Client: The target is a YmaF family protein from Bacillota: MGFGFRPGGQRPPIKTHVHNYRTLTSFDVWHTHGMAGVTSPTINPGPRHVHSMEGKTTLVNGHVHSYKNITGPAIPTRPGFHIHRYYGTVAIAGRLPHIHRYMGFTSEAPDDNS

The starting nanobody, numbered sequentially along its chain, is: QVKLQESGGGLVQPGGSLRLSCASSVPLSRFIQMGWYRQAPGKQRELVAGITGFGETHYADSVKGRFTISRDDAKNTVFLQMNSLTTEDTAVYYCNAFAEDDYGEYDYWGQGTQVTVSS

The predicted pose of the binder on its target:
Amino acid sequence: MGFGFRPGGQRPPIKTHVHNYRTLTSFDVWHTHGMAGVTSPTINPGPRHVHSMEGKTTLVNGHVHSYKNITGPAIPTRPGFHIHRYYGTVAIAGRLPHIHRYMGFTSEAPDDNS
Amino acid sequence: QVKLQESGGGLVQPGGSLRLSCASSVPLSRFIQMGWYRQAPGKQRELVAGITGFGETHYADSVKGRFTISRDDAKNTVFLQMNSLTTEDTAVYYCNAFAEDDYGEYDYWGQGTQVTVSS
């Protein structure tokens, strides 16, 4: 019976993409951490879309820092391609509690729906 | 008041080189990131190269291996060394600086410098 029928067939999935990122944190308390990962898929599709990024830094001096953030909006690099800025502060961690700052640009990726 | 001043543009033959400079009225440590963008007539402004406050660099694929962004904190200046230029590099090149404070995020732009690659 009735079961949620949709006239005209199903809508195609929204094309989406991810970016890679890789950077070093600020030097604090005599060390730095590596920070790398893959962003979420596109958030709020469109020319000013963003991505989330989250993970843990590399292990240095017996600890890691967690991070969670949202990139800046897409920045065109060539027709049909873009990158994003990111910057922030990792979560407090370490035997002596501290933070690090980070900043960078993602890898290039194709635009959604060209 | 933040002001950015580009210089070093001009006319050059294909295969030639230019070095662009962007002088800042304030120390570069005020900025999270700086970069060079370019815009050709009828086209969208595009990021060419970026550099973070920690000196990490990024390049558009179209210029990777040919262009080098650098900074000199003592001179409050960011540079773009452009080698192996082609006619596709013809554009107005803009310096950008990105900053953040308690009140928001800010992009600062220079007026631009013309680069023309023509035989």

Consultant: The structures and binding effects discussed here may be plausible, but all are computed and none is measured.

Client: What does the substitution E105R in the binder's CDR3 do in the first trial?

Consultant: Predicted binding is much weaker than for the parent, meaning the best design so far. The binder's E105 lies against the target's Y87 and hydrogen bonds to it, whereas the arginine variant has no reliable modelled placement. Reversing the charge and lengthening the side chain may disrupt that contact.

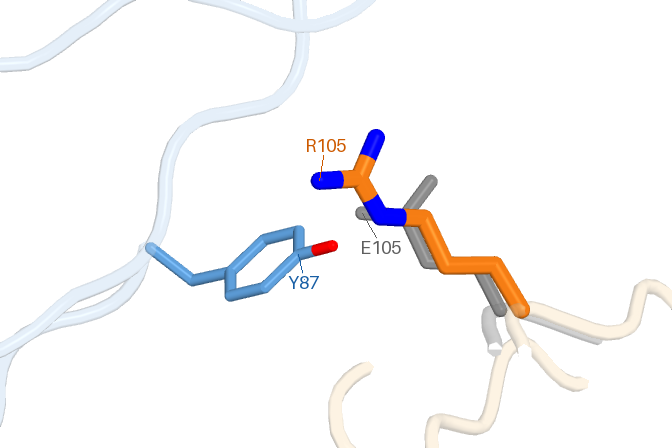
E105R beside target Y87, with the old side chain gray, the new one orange and target residues blue, as in all close-ups. The close-ups each come from a single predicted structure, whose polar contacts are dashed; the text counts only contacts that most of the models share.

Client: What about T52H, in CDR2?

Consultant: It makes predicted binding far weaker. The binder's T52 rests on the target's M103, and with histidine the complex cannot be modelled with confidence. A polar ring may fit poorly where the compact threonine sits.

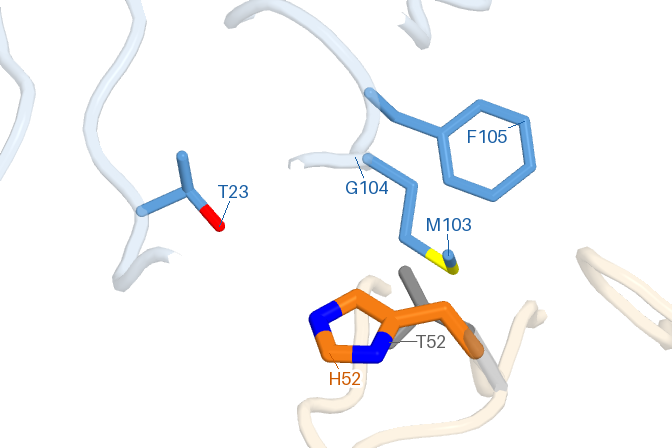
T52H with target T23, M103, G104 and F105.

Client: And G53Y, at the next binder position?

Consultant: Again, predicted binding is much weaker. G53 only grazes the target's M103, and the tyrosine variant has no dependable pose. Glycine takes little room and permits unusual backbone angles, either of which could matter in this CDR2 loop.

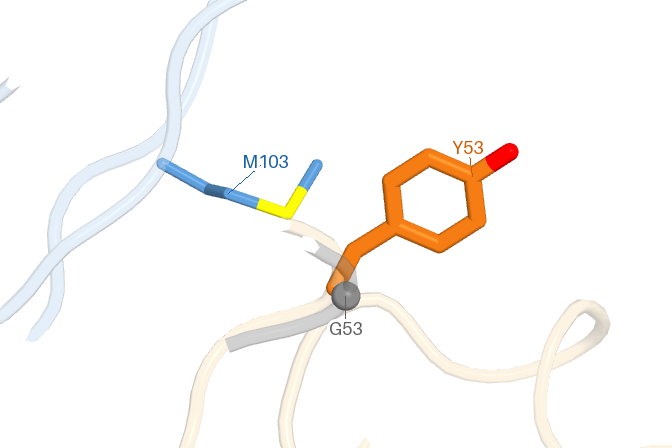
G53Y laid onto the parent's pose, near target M103.

Client: How does F98M fare in CDR3?

Consultant: The prediction is for far weaker binding. The binder's F98 lies against the target's R85 and Y87, and no trustworthy arrangement emerges with methionine. Though hydrophobic, methionine lacks the flat face that suits packing against arginine and tyrosine.

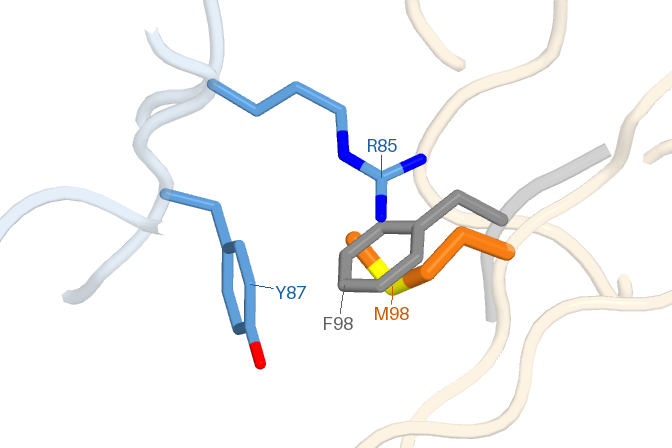
F98M with target R85 and Y87.

Client: Histidine has a ring. What happens with F98H?

Consultant: Predicted binding is much weaker here too, and the pose is uncertain. Histidine is smaller and more polar than phenylalanine, so I infer that the target's R85 and Y87 favor a broad, largely nonpolar ring.

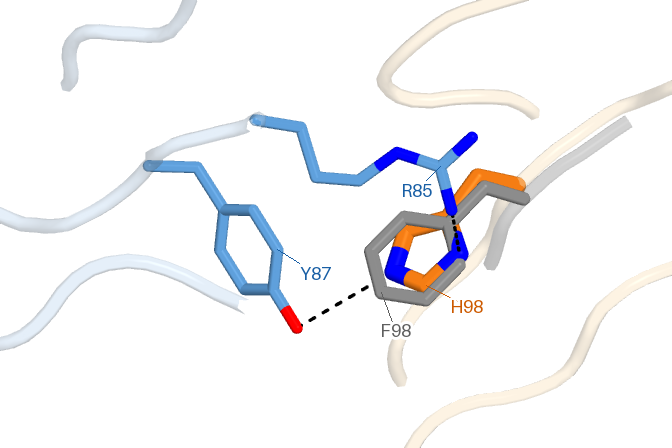
F98H with target R85 and Y87.

Client: What does the binder's T52V give?

Consultant: Weaker predicted binding, though the drop is smaller than with histidine. Valine keeps threonine's contact with the target's M103 and also reaches the target's F105, so the contacts don't explain the loss. Because the two side chains have nearly the same shape, threonine's hydroxyl may contribute something.

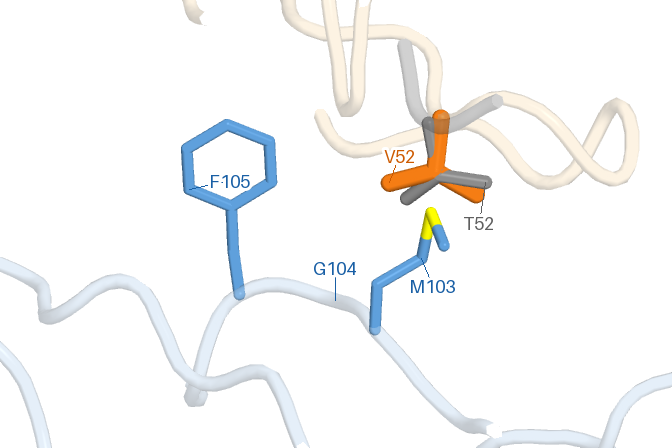
T52V with target M103, G104 and F105.

Client: And G53R in the binder?

Consultant: Binding is predicted to be weaker, though less drastically than with tyrosine. Glycine's light touch on the target's M103 gives way to an uncertain pose. Arginine's flexibility might make its bulk easier to accommodate.

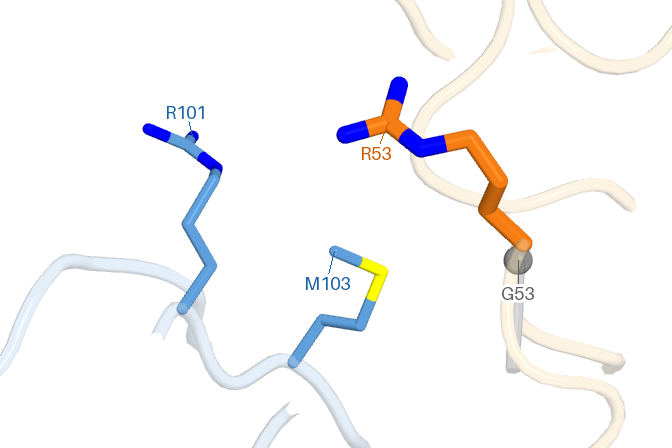
G53R with target R101 and M103.

Client: What if the binder takes E105F?

Consultant: Predicted binding becomes far weaker. Phenylalanine cannot reproduce glutamate's hydrogen bond to the target's Y87, and the variant has no convincing placement. Its rigid bulk may be the problem, even beside another aromatic ring.

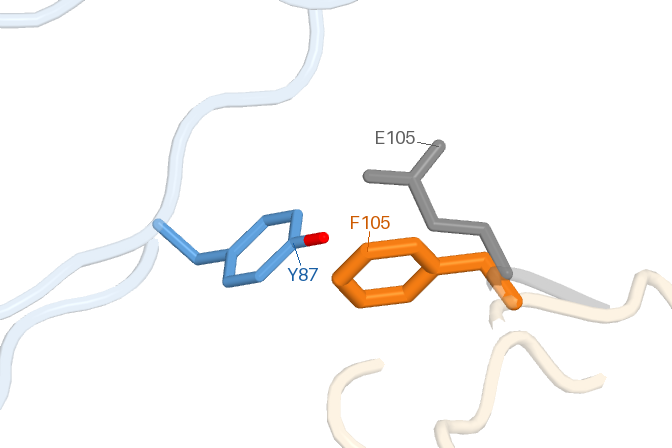
E105F laid onto the parent's pose, near target Y87.

Client: How about I32E, in CDR1?

Consultant: This substitution leaves predicted binding much weaker. The binder's I32 nestles against the target's Y87 and M103, while the glutamate variant cannot be placed reliably. Putting a charge against those largely nonpolar side chains is probably costly.

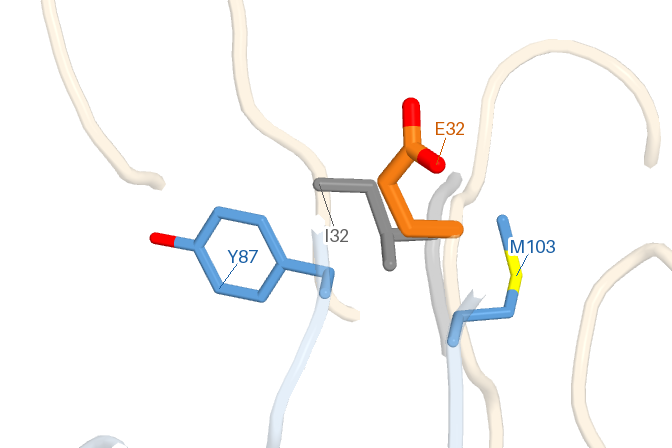
I32E with target Y87 and M103.

Client: Back in CDR2, what does T52N do?

Consultant: Far weaker binding is predicted, with no reliable pose to show whether the contact with the target's M103 survives. Asparagine is polar but lacks threonine's branch next to the backbone. Taken with histidine and valine, this suggests that threonine's shape matters most and its hydroxyl adds something further.

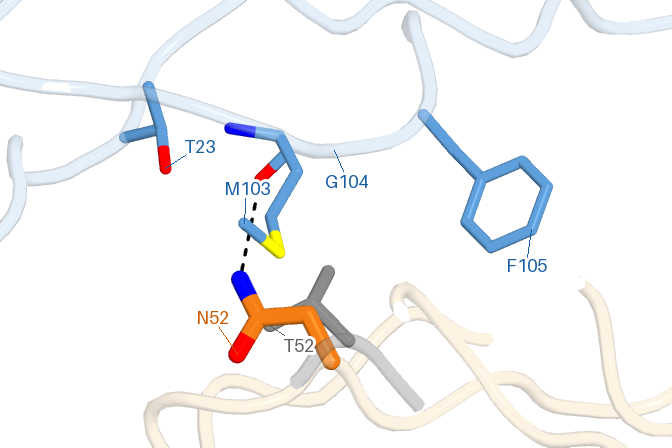
T52N with target T23, M103, G104 and F105.

Client: What comes of Q33E/H58L, in CDR1 and CDR2?

Consultant: Predicted binding is stronger, and this variant becomes the parent. At binder position 33, glutamate turns glutamine's hydrogen bond with the target's R85 into a salt bridge. It still lies against the target's R85 and F105 and bonds to the backbone of G104, but loses the bond to the backbone of Y86.

At binder position 58, leucine meets the target's I83 and F105, as histidine does, and its nonpolar surface plausibly suits them better. Since the substitutions arrive together, neither can be given the credit alone.

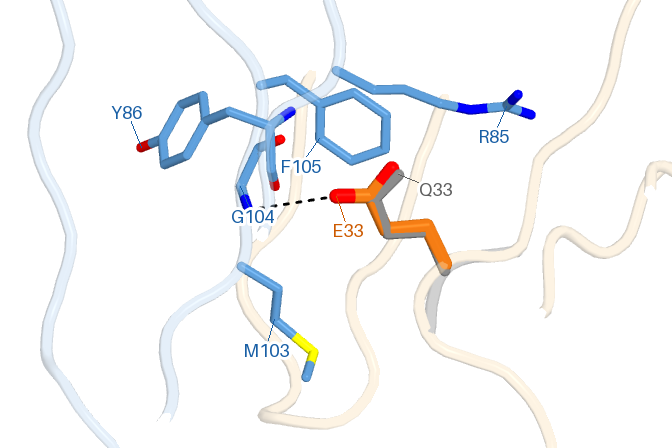
Q33E with target R85, Y86, M103, G104 and F105.

Client: What does I32G do to this parent?

Consultant: It gives much weaker predicted binding and an unresolved placement. Glycine removes the side chain that touches the target's Y87 and M103. Along with the glutamate result, this suggests that binder position 32 needs hydrophobic bulk.

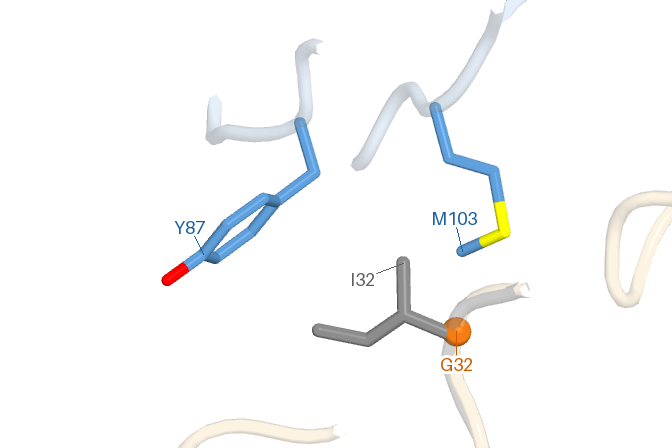
I32G laid onto the parent's pose, near target Y87 and M103.

Client: And the binder's G53I?

Consultant: Predicted binding is far weaker. Isoleucine might seem a natural partner for the target's M103, which glycine just brushes, but no credible pose results. Aromatic, charged and aliphatic replacements all lose ground, pointing to a need for glycine's small size or backbone freedom.

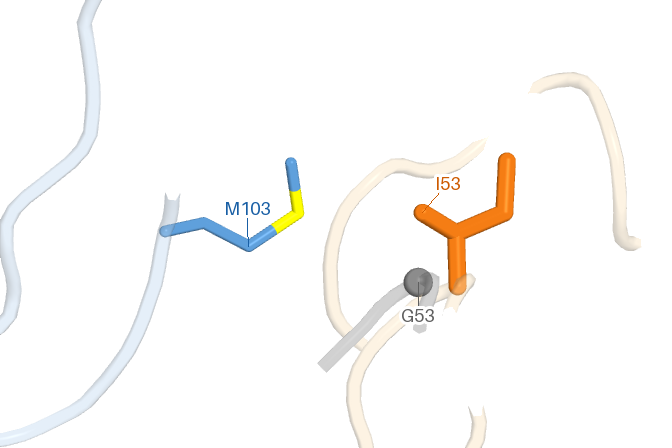
G53I near target M103.

Client: What happens with E33I in the binder?

Consultant: Binding is predicted to be stronger, so I33 is carried forward. Isoleucine keeps the packing against the target's R85 and F105, but gives up the salt bridge to R85 and the hydrogen bond to the backbone of G104. The binder's Y37 also loses its hydrogen bond to R85.

Those losses don't explain the gain. One possibility is that a nonpolar side chain fits the phenylalanine ring and the arginine's hydrocarbon stem well, without the cost of stripping water from a carboxylate.

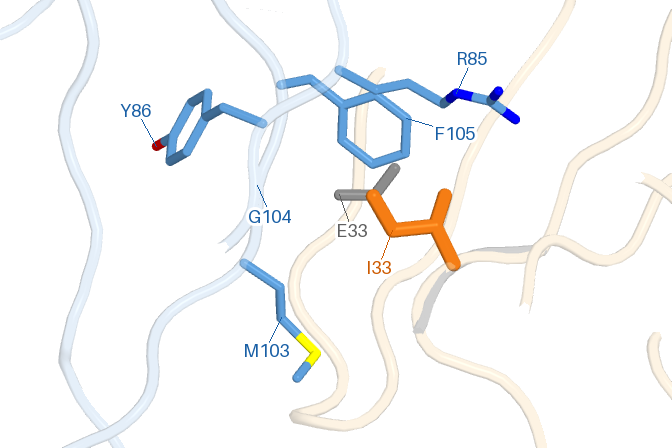
E33I with target R85, Y86, M103, G104 and F105.

Client: How does the binder's E105V compare?

Consultant: Its predicted binding is weaker than the parent's. Valine still touches the target's Y87 but cannot hydrogen bond to it. The missing bond may contribute, as may valine's short, branched shape.

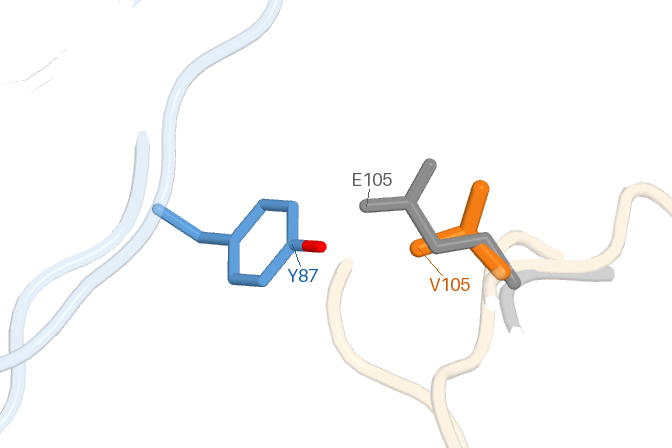
E105V beside target Y87.

Client: What about G50S, in CDR2?

Consultant: Much weaker binding is predicted. The binder's G50 makes only a glancing contact with the target's F105, and the serine variant lacks a dependable pose. Even a small side chain may crowd the space that this ring occupies.

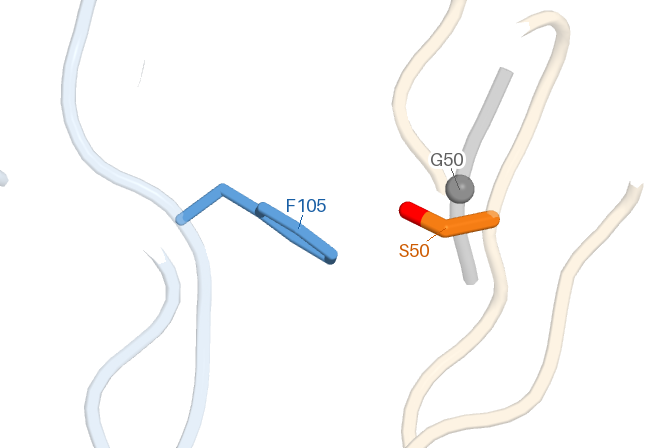
G50S beside target F105.

Client: And L58W in the binder?

Consultant: Predicted binding is stronger, and W58 joins the parent. By this stage, L58 lies against only the target's F105. Tryptophan spans the target's T77, I83 and F105, although the binder's framework L47 loses its own contact with T77. The larger ring probably covers this mostly hydrophobic patch more fully.

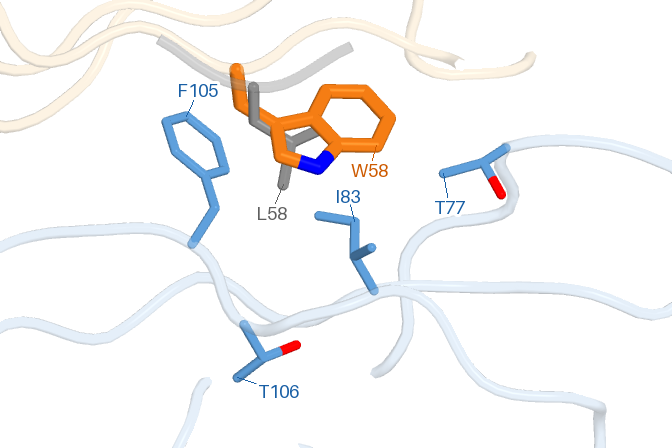
L58W with target T77, I83, F105 and T106.

Client: What does F98W do in CDR3?

Consultant: It also gives stronger predicted binding and is kept. Tryptophan retains phenylalanine's contacts with the target's R85 and Y87 and extends to G72 and Y86. Elsewhere, the binder's I33 now touches the target's G104, its F54 reaches the target's Y102, and its E100 hydrogen bonds to the target's Y87.

With the methionine and histidine results, this supports a preference for a broad aromatic face, which may also help the neighboring loops settle.

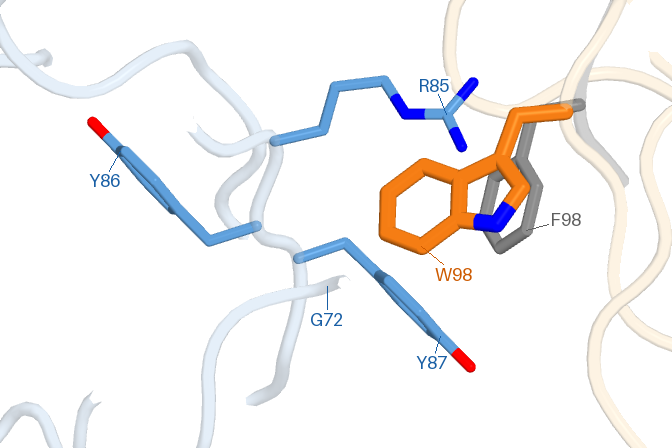
F98W with target G72, R85, Y86 and Y87.

Client: And E105L in the binder?

Consultant: Predicted binding is essentially unchanged, so the parent stays. Leucine loses the hydrogen bond to the target's Y87 and hardly reaches the ring. The binder also loses the packing of F54 on the target's Y102, W98 on G72 and E100 on Y87.

The contacts don't explain why this costs so little. The hydrogen bond appears dispensable in this parent, so the earlier losses at binder position 105 may reflect side chain shape, charge or their different parents.

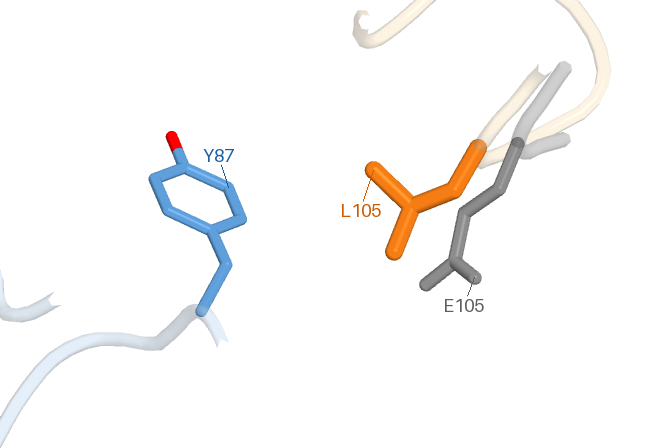
E105L beside target Y87.

Client: Which design is best overall?

Consultant: The one carrying Q33I/H58W/F98W relative to the start. Its predicted binding is far stronger than the starting nanobody's, and its interface is modelled with confidence.

Its sequence is: QVKLQESGGGLVQPGGSLRLSCASSVPLSRFIIMGWYRQAPGKQRELVAGITGFGETWYADSVKGRFTISRDDAKNTVFLQMNSLTTEDTAVYYCNAWAEDDYGEYDYWGQGTQVTVSS

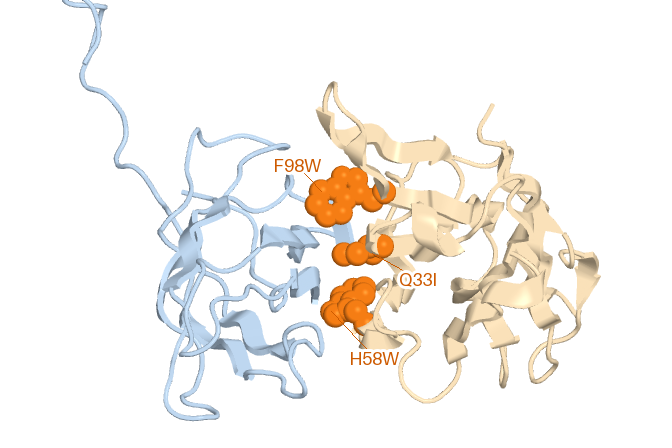
The whole final complex, with the target pale blue, the binder pale orange and the side chains that differ from the start as orange spheres.

Client: So what does this target want from a binder?

Consultant: The predictions favor nonpolar and aromatic coverage of the target strands bearing I83, R85, Y87, M103 and F105. On the binder, that means tryptophan at 98 against the target's R85 and Y87, tryptophan at 58 over T77, I83 and F105, isoleucine at 33 against R85 and F105, and isoleucine at 32 against Y87 and M103. They also favor keeping the binder's CDR2 compact, with glycine at 50 and 53 and threonine at 52. At binder position 105, glutamate serves, and leucine does about as well in the best design.

Other modelled contacts persist but go untested by substitution. The binder's N96 and D107 give the target's R85 polar partners, its F54 covers the target's R101 and M103, and its framework Y37, Q44, E46 and L47 meet the target's stretch from I75 to R78.

On the binder, the predictions argue against adding side chains at 50 or 53, replacing threonine at 52, putting a charge or glycine at 32, using methionine or histidine at 98, and placing arginine, phenylalanine or valine at 105.